# Reading a nanobody interface with UPF0102 protein H5P28_12440

The target is UPF0102 protein H5P28_12440 from Cerasicoccaceae: MMLEKLGLRAPSDRAGRGRFGERKAAAFLRKKGYRVLVRNWRAGHDELDLVCQEGEVLVFVEVRTRDESALVGGFHSVTEEKKTRLRRACRAYLKQLRKHPAHTRFDIVELRLGQRGDFALYHHPNVSLFNQT

The starting binder is a 123-residue nanobody: QVQLVESGGGLVQAGGSLRLSCAASGATGPIDEFTWFRQAPGKEREFVAAVQSSDGSTTYLPSVKGRFTISRDNAKNTVYLQMSSLKPEDTAVYYCGGELITYRGNPALHFYWGQGTQVTVSS

Backbone model:
């Protein structure tokens, strides 16, 4: 576990490459000035890939793998069922905080798998999850 | 297209030394972070050492700290791994990993693997 937390393993299978990409997503956001608060938060059936802080904004981040054969991109590909689960998970995280943040945001990091374990991460900030107006 | 090419592997007796190199071509600038990984037969690929282009900072797997030195030449876009006091447990295929961050358009992180170079340490 500690070696995986430090990025000391890079598994060769598809699931393991996905986990490696998720760790790189956290590092990528840190280089952009985000503070990564939690990775892979779980409570019951609720899961959040990353929870970060950018200034005064609490940022929920979903890391999504793009299938090369699909024309699917960004948040538009996420089913309403998945959106509902994400909303619930975000609310569950907020409920366990002692102090609620003044601002929250939802971001997508798109993981595109390439050949031979290569990959790319694209950051899409401020994606509408909560249907705020 | 960014390509990473490792060289410098080979067969060496325990206690010996090797220097690995990994050159990046096709990149629009210096690789932001070079990383060495290694993979022994039947095991997962494991981190060995990393070096940042921004401040030259390094990180090492504890078991190689003091024996291995990572360094980079930004002008040649090349990373090196100087391996000393080699042990049979250092036997593995060594892979170079390179991380390039682009800020134009959608910010992106690109990660590339080399094809690997074999290091064999005989007892």
């Amino acid at each position: 576990m500690m070696l995986e937390k430090l990025g000391l393993r890079a598994p060769s299978d598809r699931a393991g490459r996905g986990r490696f990409g998720e760790r790189k997503a956290a590092a990528f956001l840190r280089k952009k000035g985000y503070r990564v608060l939690v990775r892979n938060w779980r409570a019951g059936h609720d899961e959040l890939d990353l929870v970060c802080q950018e200034g005064e904004v609490l940022v929920f981040v979903e890391v999504r793998t793009r299938d090369e054969s699909a024309l699917v991109g960004g948040f538009h590909s996420v089913t309403e069922e998945k959106k509902t689960r994400l909303r619930r998970a975000c609310r569950a995280y907020l409920k366990q905080l002692r102090k609620h943040p003044a601002h929250t945001r939802f971001d997508i990091v798109e993981l595109r798998l390439g050949q031979r374990g290569d990959f790319a991460l694209y950051h899409h900030p401020n994606v509408s999850l909560f249907n705020q107006t | 297209q960014v390509q990473l090419v490792e060289s410098g592997g080979g067969l060496v007796q325990a206690g010996g030394s090797l220097r690995l190199s990994c050159a990046a071509s096709g990149a629009t600038g210096p690789i932001d972070e070079f990383t060495w990984f290694r993979q022994a037969p039947g095991k997962e690929r494991e981190f060995v050492a990393a070096v940042q282009s921004s401040d030259g900072s390094t990180t090492y797997l504890p078991s190689v700290k003091g024996r291995f030195t990572i360094s980079r030449d930004n002008a040649k876009n090349t990373v090196y791994l100087q391996m000393s006091s080699l042990k049979p447990e250092d036997t593995a295929v060594y892979y170079c990993g390179g991380e390039l961050i682009t800020y134009r358009g959608n910010p992106a992180l690109h990660f590339y693997w080399g094809q690997g170079t074999q290091v064999t340490v005989s007892s």

All structures here are models, so every effect on binding is a prediction rather than a measurement. Numbering runs sequentially along each chain, with no antibody scheme.

The site combines a helical face of the target (Phe20, Arg23, Lys24, Phe28, Lys31, Lys32) with a strand running from Asp118 to Tyr122 and the loop just before it. The binder's CDR3 lies along that strand through backbone hydrogen bonds, while its framework meets target Phe20 and residues near the target's N-terminus.

Each mutant is built on, and compared with, the best design so far, called the reference. Initially that is the starting nanobody.

## H110L and F111H

Binder His110 rests on target Ala120, while binder Phe111 contacts target Phe20, Lys24 and Phe119, pairing backbones with the last. With both replaced, predicted affinity falls sharply. The model finds no reliable placement for the binder. A polar histidine may suit the aromatic patch poorly, but either replacement could be responsible.

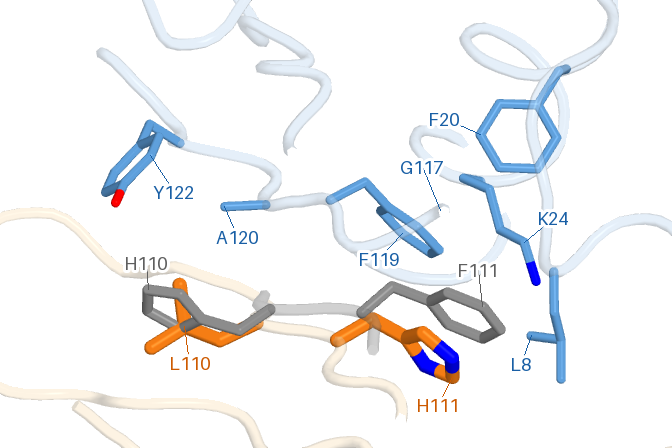
H110L and F111H, with old side chains in gray, new ones in orange and target residues, including Phe20, Lys24, Phe119 and Ala120, in blue. Each close-up shows one of several predicted models, with close polar atoms joined by dashes; only those that persist from model to model count as bonds in the text.

## I101L

Binder Ile101, in CDR3, sits against Phe28 and Lys31 on the target helix. Swapping it for leucine is expected to hurt badly. Leucine keeps only the Phe28 contact, the binder shifts, and framework contacts with target Leu8 and Ala10 disappear. Since the two side chains are isomers, shape probably matters here beyond hydrophobicity.

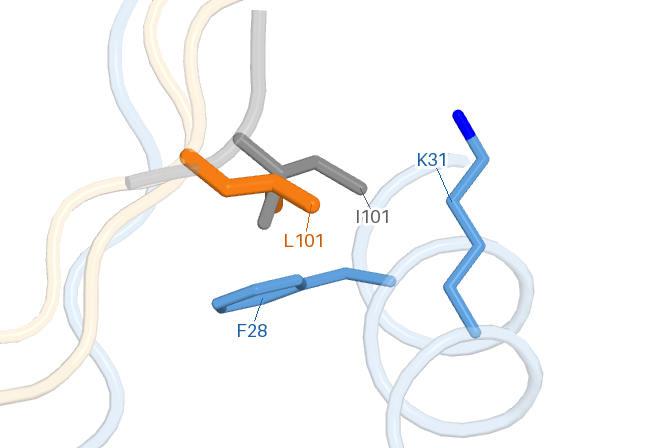
I101L beside target Phe28 and Lys31.

## L109W

Binder Leu109 touches target Phe28 and Leu121 and shares a backbone hydrogen bond with the latter. Predicted affinity falls steeply with tryptophan in its place. No dependable complex emerges, but the indole is plausibly too large for the space between helix and strand.

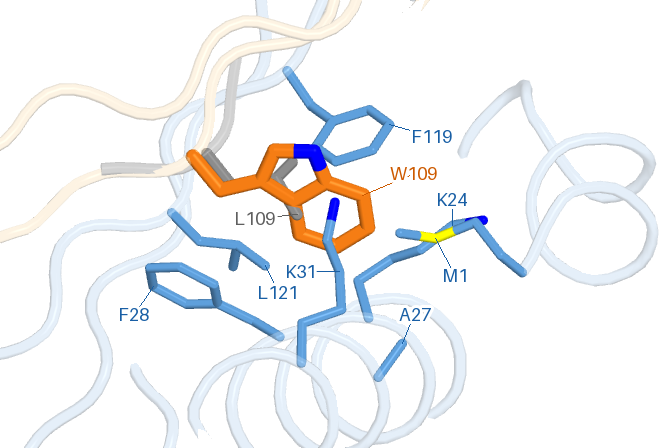
L109W among target Lys24, Phe28, Phe119 and Leu121.

## N106R and F111G

In CDR3, Asn106 grazes target Tyr122 and His124, and Phe111 lies against target Phe20, Lys24 and Phe119. Together, these replacements are expected to hurt.

Arginine reaches target His123 and His124 in a shifted pose. Glycine retains the backbone bond to Phe119 but none of the packing. Losing the ring is a likely cost, though the pair cannot be separated.

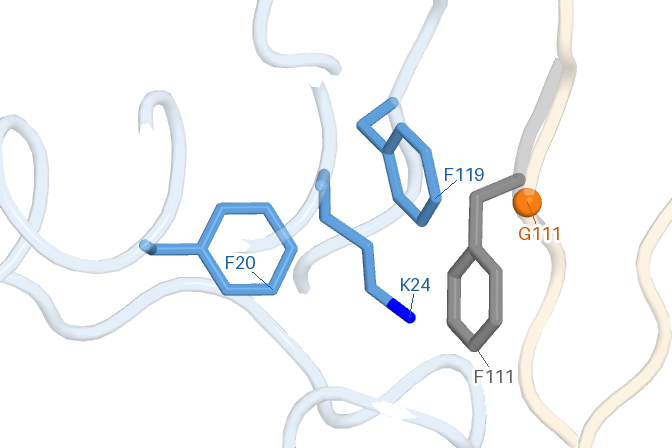
F111G with target Phe20, Lys24 and Phe119.

## F34W and Y103L

Neither Phe34 in CDR1 nor Tyr103 in CDR3 touches the target consistently. Predicted affinity rises when both are replaced, and this mutant becomes the reference.

Trp34 still makes no steady contact, Leu103 brushes target Lys31 and Lys32, and binder Asn106 settles onto target Tyr122. A subtle adjustment of the loops could explain the gain, but this comparison cannot assign it to either replacement.

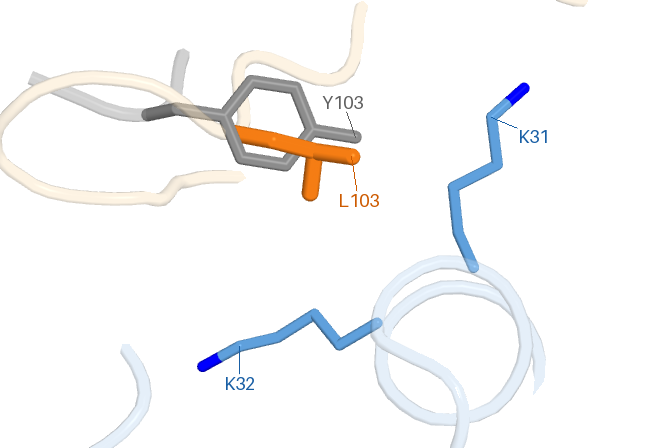
Y103L near target Lys31 and Lys32.

## L103Y and L109I

This mutant restores tyrosine where binder Leu103 skims target Lys31 and Lys32, and puts isoleucine where binder Leu109 meets target Phe28 and Leu121. The result is a large fall in predicted affinity, with no trustworthy pose. Tyr103 is compatible with a bound pose in the starting design, so suspicion leans toward the β-branched isoleucine.

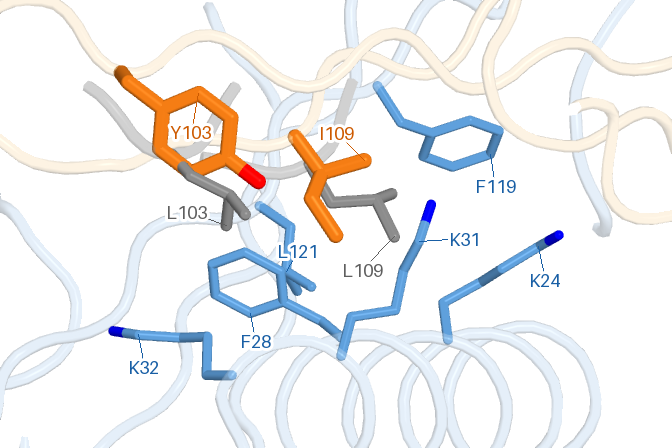
L103Y and L109I with target Phe28, Lys31, Lys32 and Leu121.

## Y112N

Tyr112, at the end of CDR3, leans on target Asp118. Asparagine here is expected to hurt severely. It adds a hydrogen bond to Asp118, but the binder moves: its Glu33 loses a salt bridge to target Lys24, and its Phe37 leaves target Ala10 and Phe20. The ring may help hold the binder's orientation.

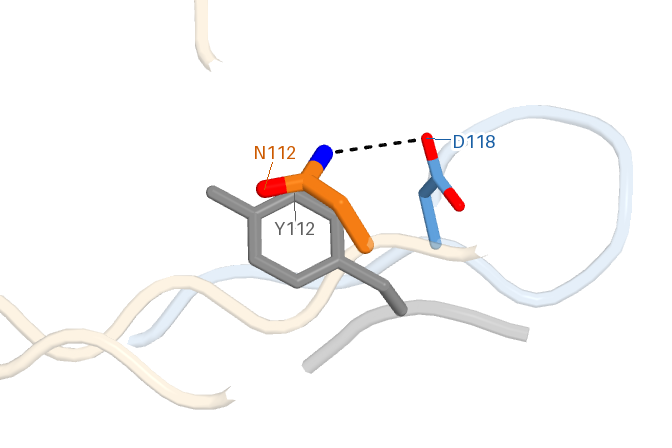
Y112N next to target Asp118.

## N106V

In the reference, binder Asn106 lies against target Tyr122. Valine leaves predicted affinity about the same and is not kept. It touches both Tyr122 and His124 of the target, while binder Phe37 loses target Ala10 and Phe20. The gains and losses may simply cancel.

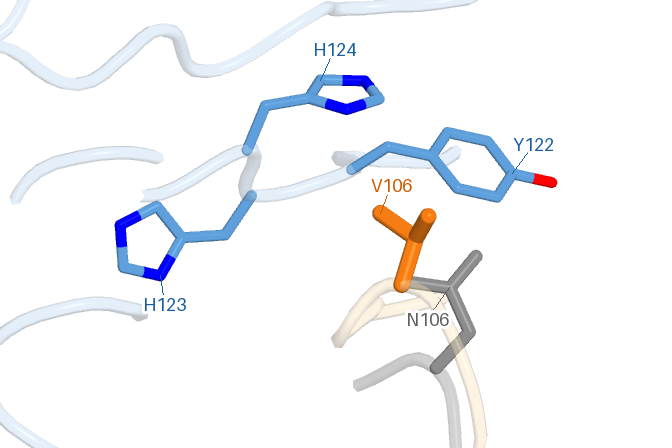
N106V alongside target Tyr122, His123 and His124.

## Y112H

Binder Tyr112, the neighbor of target Asp118, now becomes histidine. Predicted affinity hardly moves, so tyrosine stays. Histidine hydrogen-bonds to Asp118 without displacing the binder. Asparagine also bonds to that residue and fares much worse, which suggests that a flat ring matters more than the hydrogen bond.

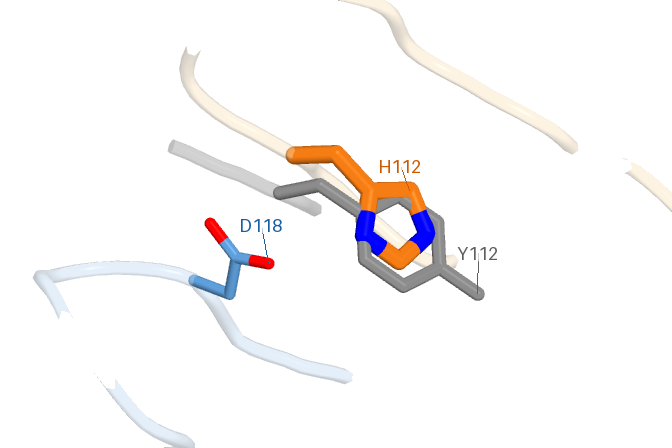
Y112H next to target Asp118.

## D32K

Asp32, in CDR1, makes only glancing contact with target Lys31. Reversing its charge makes predicted affinity fall sharply. The new lysine finds no steady partner, the pose changes, and binder Phe37 and Trp113 both lose target Ala10. Repulsion from the lysine-rich helix is a reasonable explanation, since charges interact without touching.

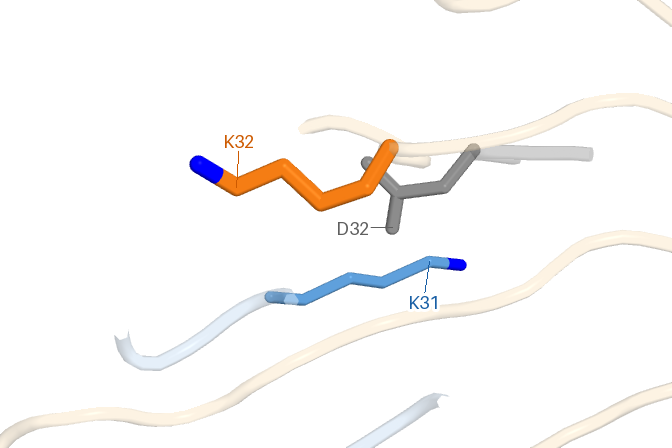
D32K near target Lys31.

## I101W and F111V

This pair enlarges binder Ile101, which contacts target Phe28 and Lys31, and shrinks binder Phe111, which contacts target Phe20, Lys24 and Phe119. It is expected to hurt greatly. The binder's placement becomes too uncertain to read contacts from. Crowding at one position, a gap at the other, or both could be at work.

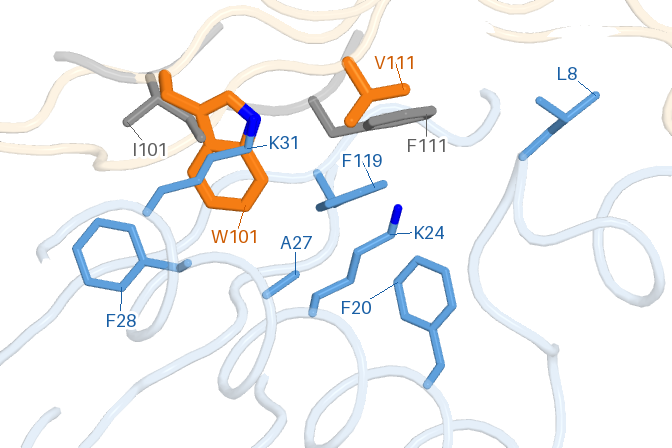
I101W and F111V with target Phe20, Lys24, Phe28, Lys31 and Phe119.

## T102N

Thr102 in CDR3 has no consistent partner on the target. Asparagine is expected to help, and it joins Trp34 and Leu103 in the reference. It makes no steady contact either, but neighboring Leu103 now rests against target Lys31. Removing a β-branched residue may let the loop settle differently, although the contacts do not establish that.

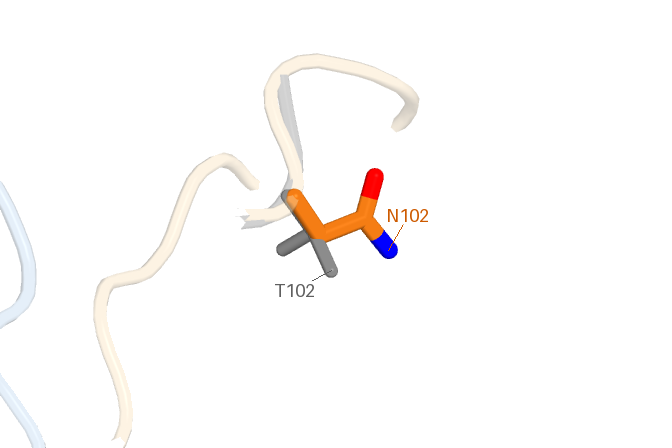
T102N, with no target residue near enough to draw.

## P107L

Pro107 in CDR3 lightly touches target Phe28, Leu121 and Tyr122 in the current reference. With leucine, predicted affinity falls a long way, and no convincing bound arrangement appears. Proline restricts the backbone, so it may be shaping the loop as it approaches the target strand.

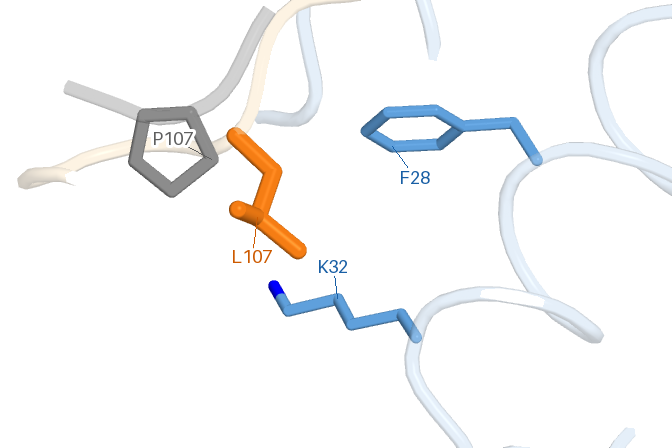
P107L with target Phe28 and Lys32.

## A108S

Binder Ala108 sits against target Tyr122. Adding a hydroxyl to make serine is expected to hurt. The Tyr122 contact survives, but the binder repositions, gaining a salt bridge to target Lys31 while losing one to Lys24 and framework contacts with target Leu8 and Phe20. A small nonpolar group seems to suit this spot better.

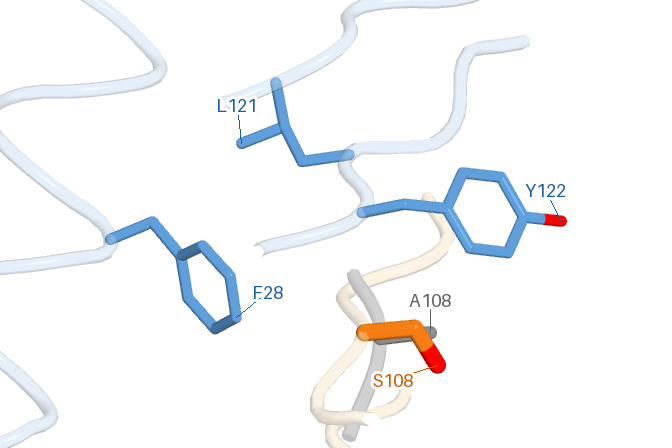
A108S beside target Phe28, Leu121 and Tyr122.

## E99D

Glu99, near the start of CDR3, forms a salt bridge with target Lys24. Shorten it to aspartate and predicted affinity rises, making this the new reference. Asp99 keeps the bridge and also packs against Lys24, although binder Trp113 loses target Ala10. The shorter side chain probably holds the same charge in a snugger, less flexible fit.

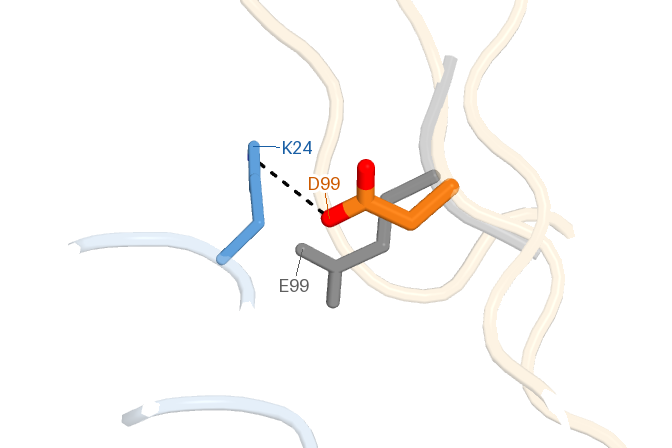
E99D beside target Lys24.

## W34F

Binder Trp34, which has no steady target contact, returns to the original phenylalanine. Predicted affinity is essentially unchanged, and the reference keeps tryptophan. Phenylalanine likewise has no regular partner. This points to Y103L as the likelier source of the earlier paired gain, though the surrounding sequence has since changed.

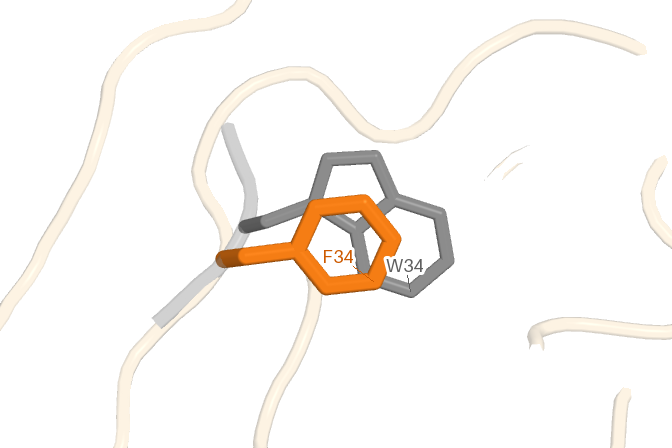
W34F, with no target residue close enough to show.

## D99F and H110R

Binder Asp99 pairs with target Lys24, and binder His110 covers target Ala120. Replacing both is expected to hurt heavily.

Phenylalanine contacts target Phe20, Lys24 and Phe119 without the salt bridge, and arginine only skims the strand. In the altered pose, binder Phe111 loses target Phe20 and binder Leu109 loses target Phe28. The new ring may compete with Phe111, and the more positive net charge may also contribute.

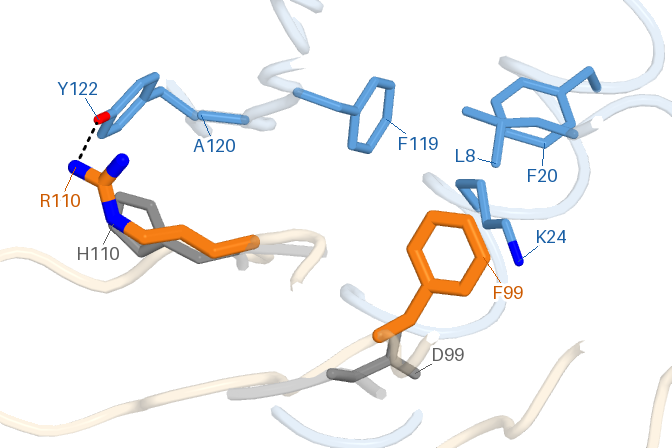
D99F and H110R with target Phe20, Lys24, Phe119, Ala120 and Tyr122.

## D99Y and L103R

Here tyrosine replaces binder Asp99, the partner of target Lys24, and arginine replaces binder Leu103, which rests on target Lys31. Predicted affinity falls far below the reference.

The binder moves so that tyrosine meets target Leu3 and Glu4, while arginine has no stable contact. CDR1 loses its salt bridges to target Arg23 and Lys24. Removing an acid and adding a base probably both work against this positive helix, though neither is tested alone.

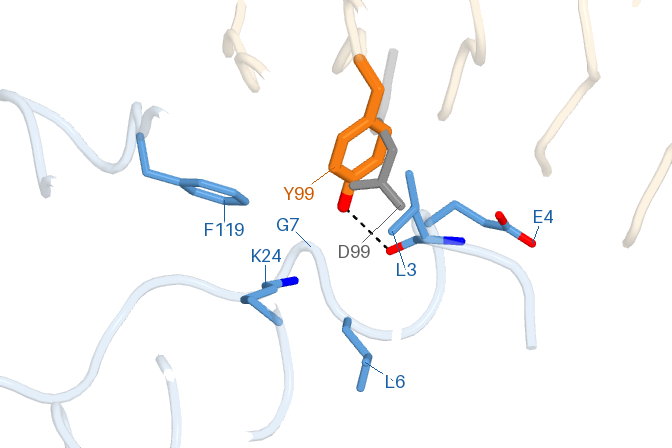
D99Y with target Leu3, Glu4, Lys24 and Phe119.

## The resulting design

The best design carries F34W, E99D, T102N and Y103L: QVQLVESGGGLVQAGGSLRLSCAASGATGPIDEWTWFRQAPGKEREFVAAVQSSDGSTTYLPSVKGRFTISRDNAKNTVYLQMSSLKPEDTAVYYCGGDLINLRGNPALHFYWGQGTQVTVSS

Its predicted affinity is far above that of the starting nanobody, and its interface is modeled with confidence.

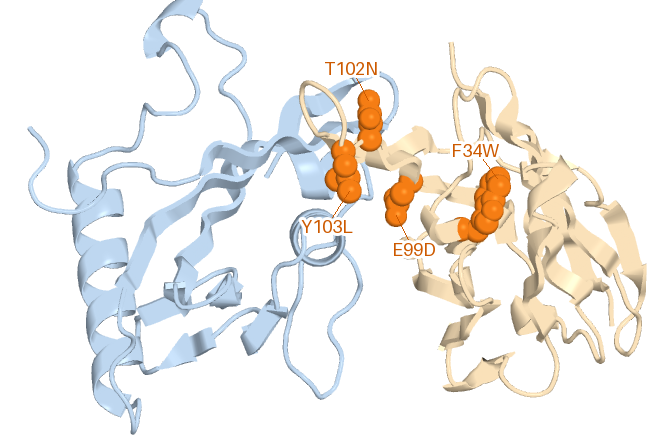
The whole final complex, with the target in pale blue, the binder in pale orange and side chains that differ from the start as orange spheres.

## What this target wants from a binder

The predictions favor a CDR3 that pairs with the target strand and fits hydrophobic side chains against the helix. Binder Leu109 and Phe111 do both, bonding to the backbone of target Leu121 and Phe119 while covering target Phe28 and Phe20. Binder Ile101 adds packing on target Phe28 and Lys31. Every mutant altering these positions fares worse, though Phe111 is only ever changed in pairs.

They also favor acids facing the basic helix. In the final model, binder Asp32 pairs with target Lys31, binder Glu33 with target Arg23 and Lys24, and binder Asp99 with target Lys24, where aspartate beats glutamate.

Around this core, the models prefer a binder with Asn102, probably Leu103, proline at 107, alanine at 108 and a ring at 112. Positions 34 and 106 tolerate the alternatives tested singly. The changes to avoid, by these predictions, are reshaping the hydrophobic core, adding positive charge opposite the helix, and trading the acid at 99 for an aromatic ring.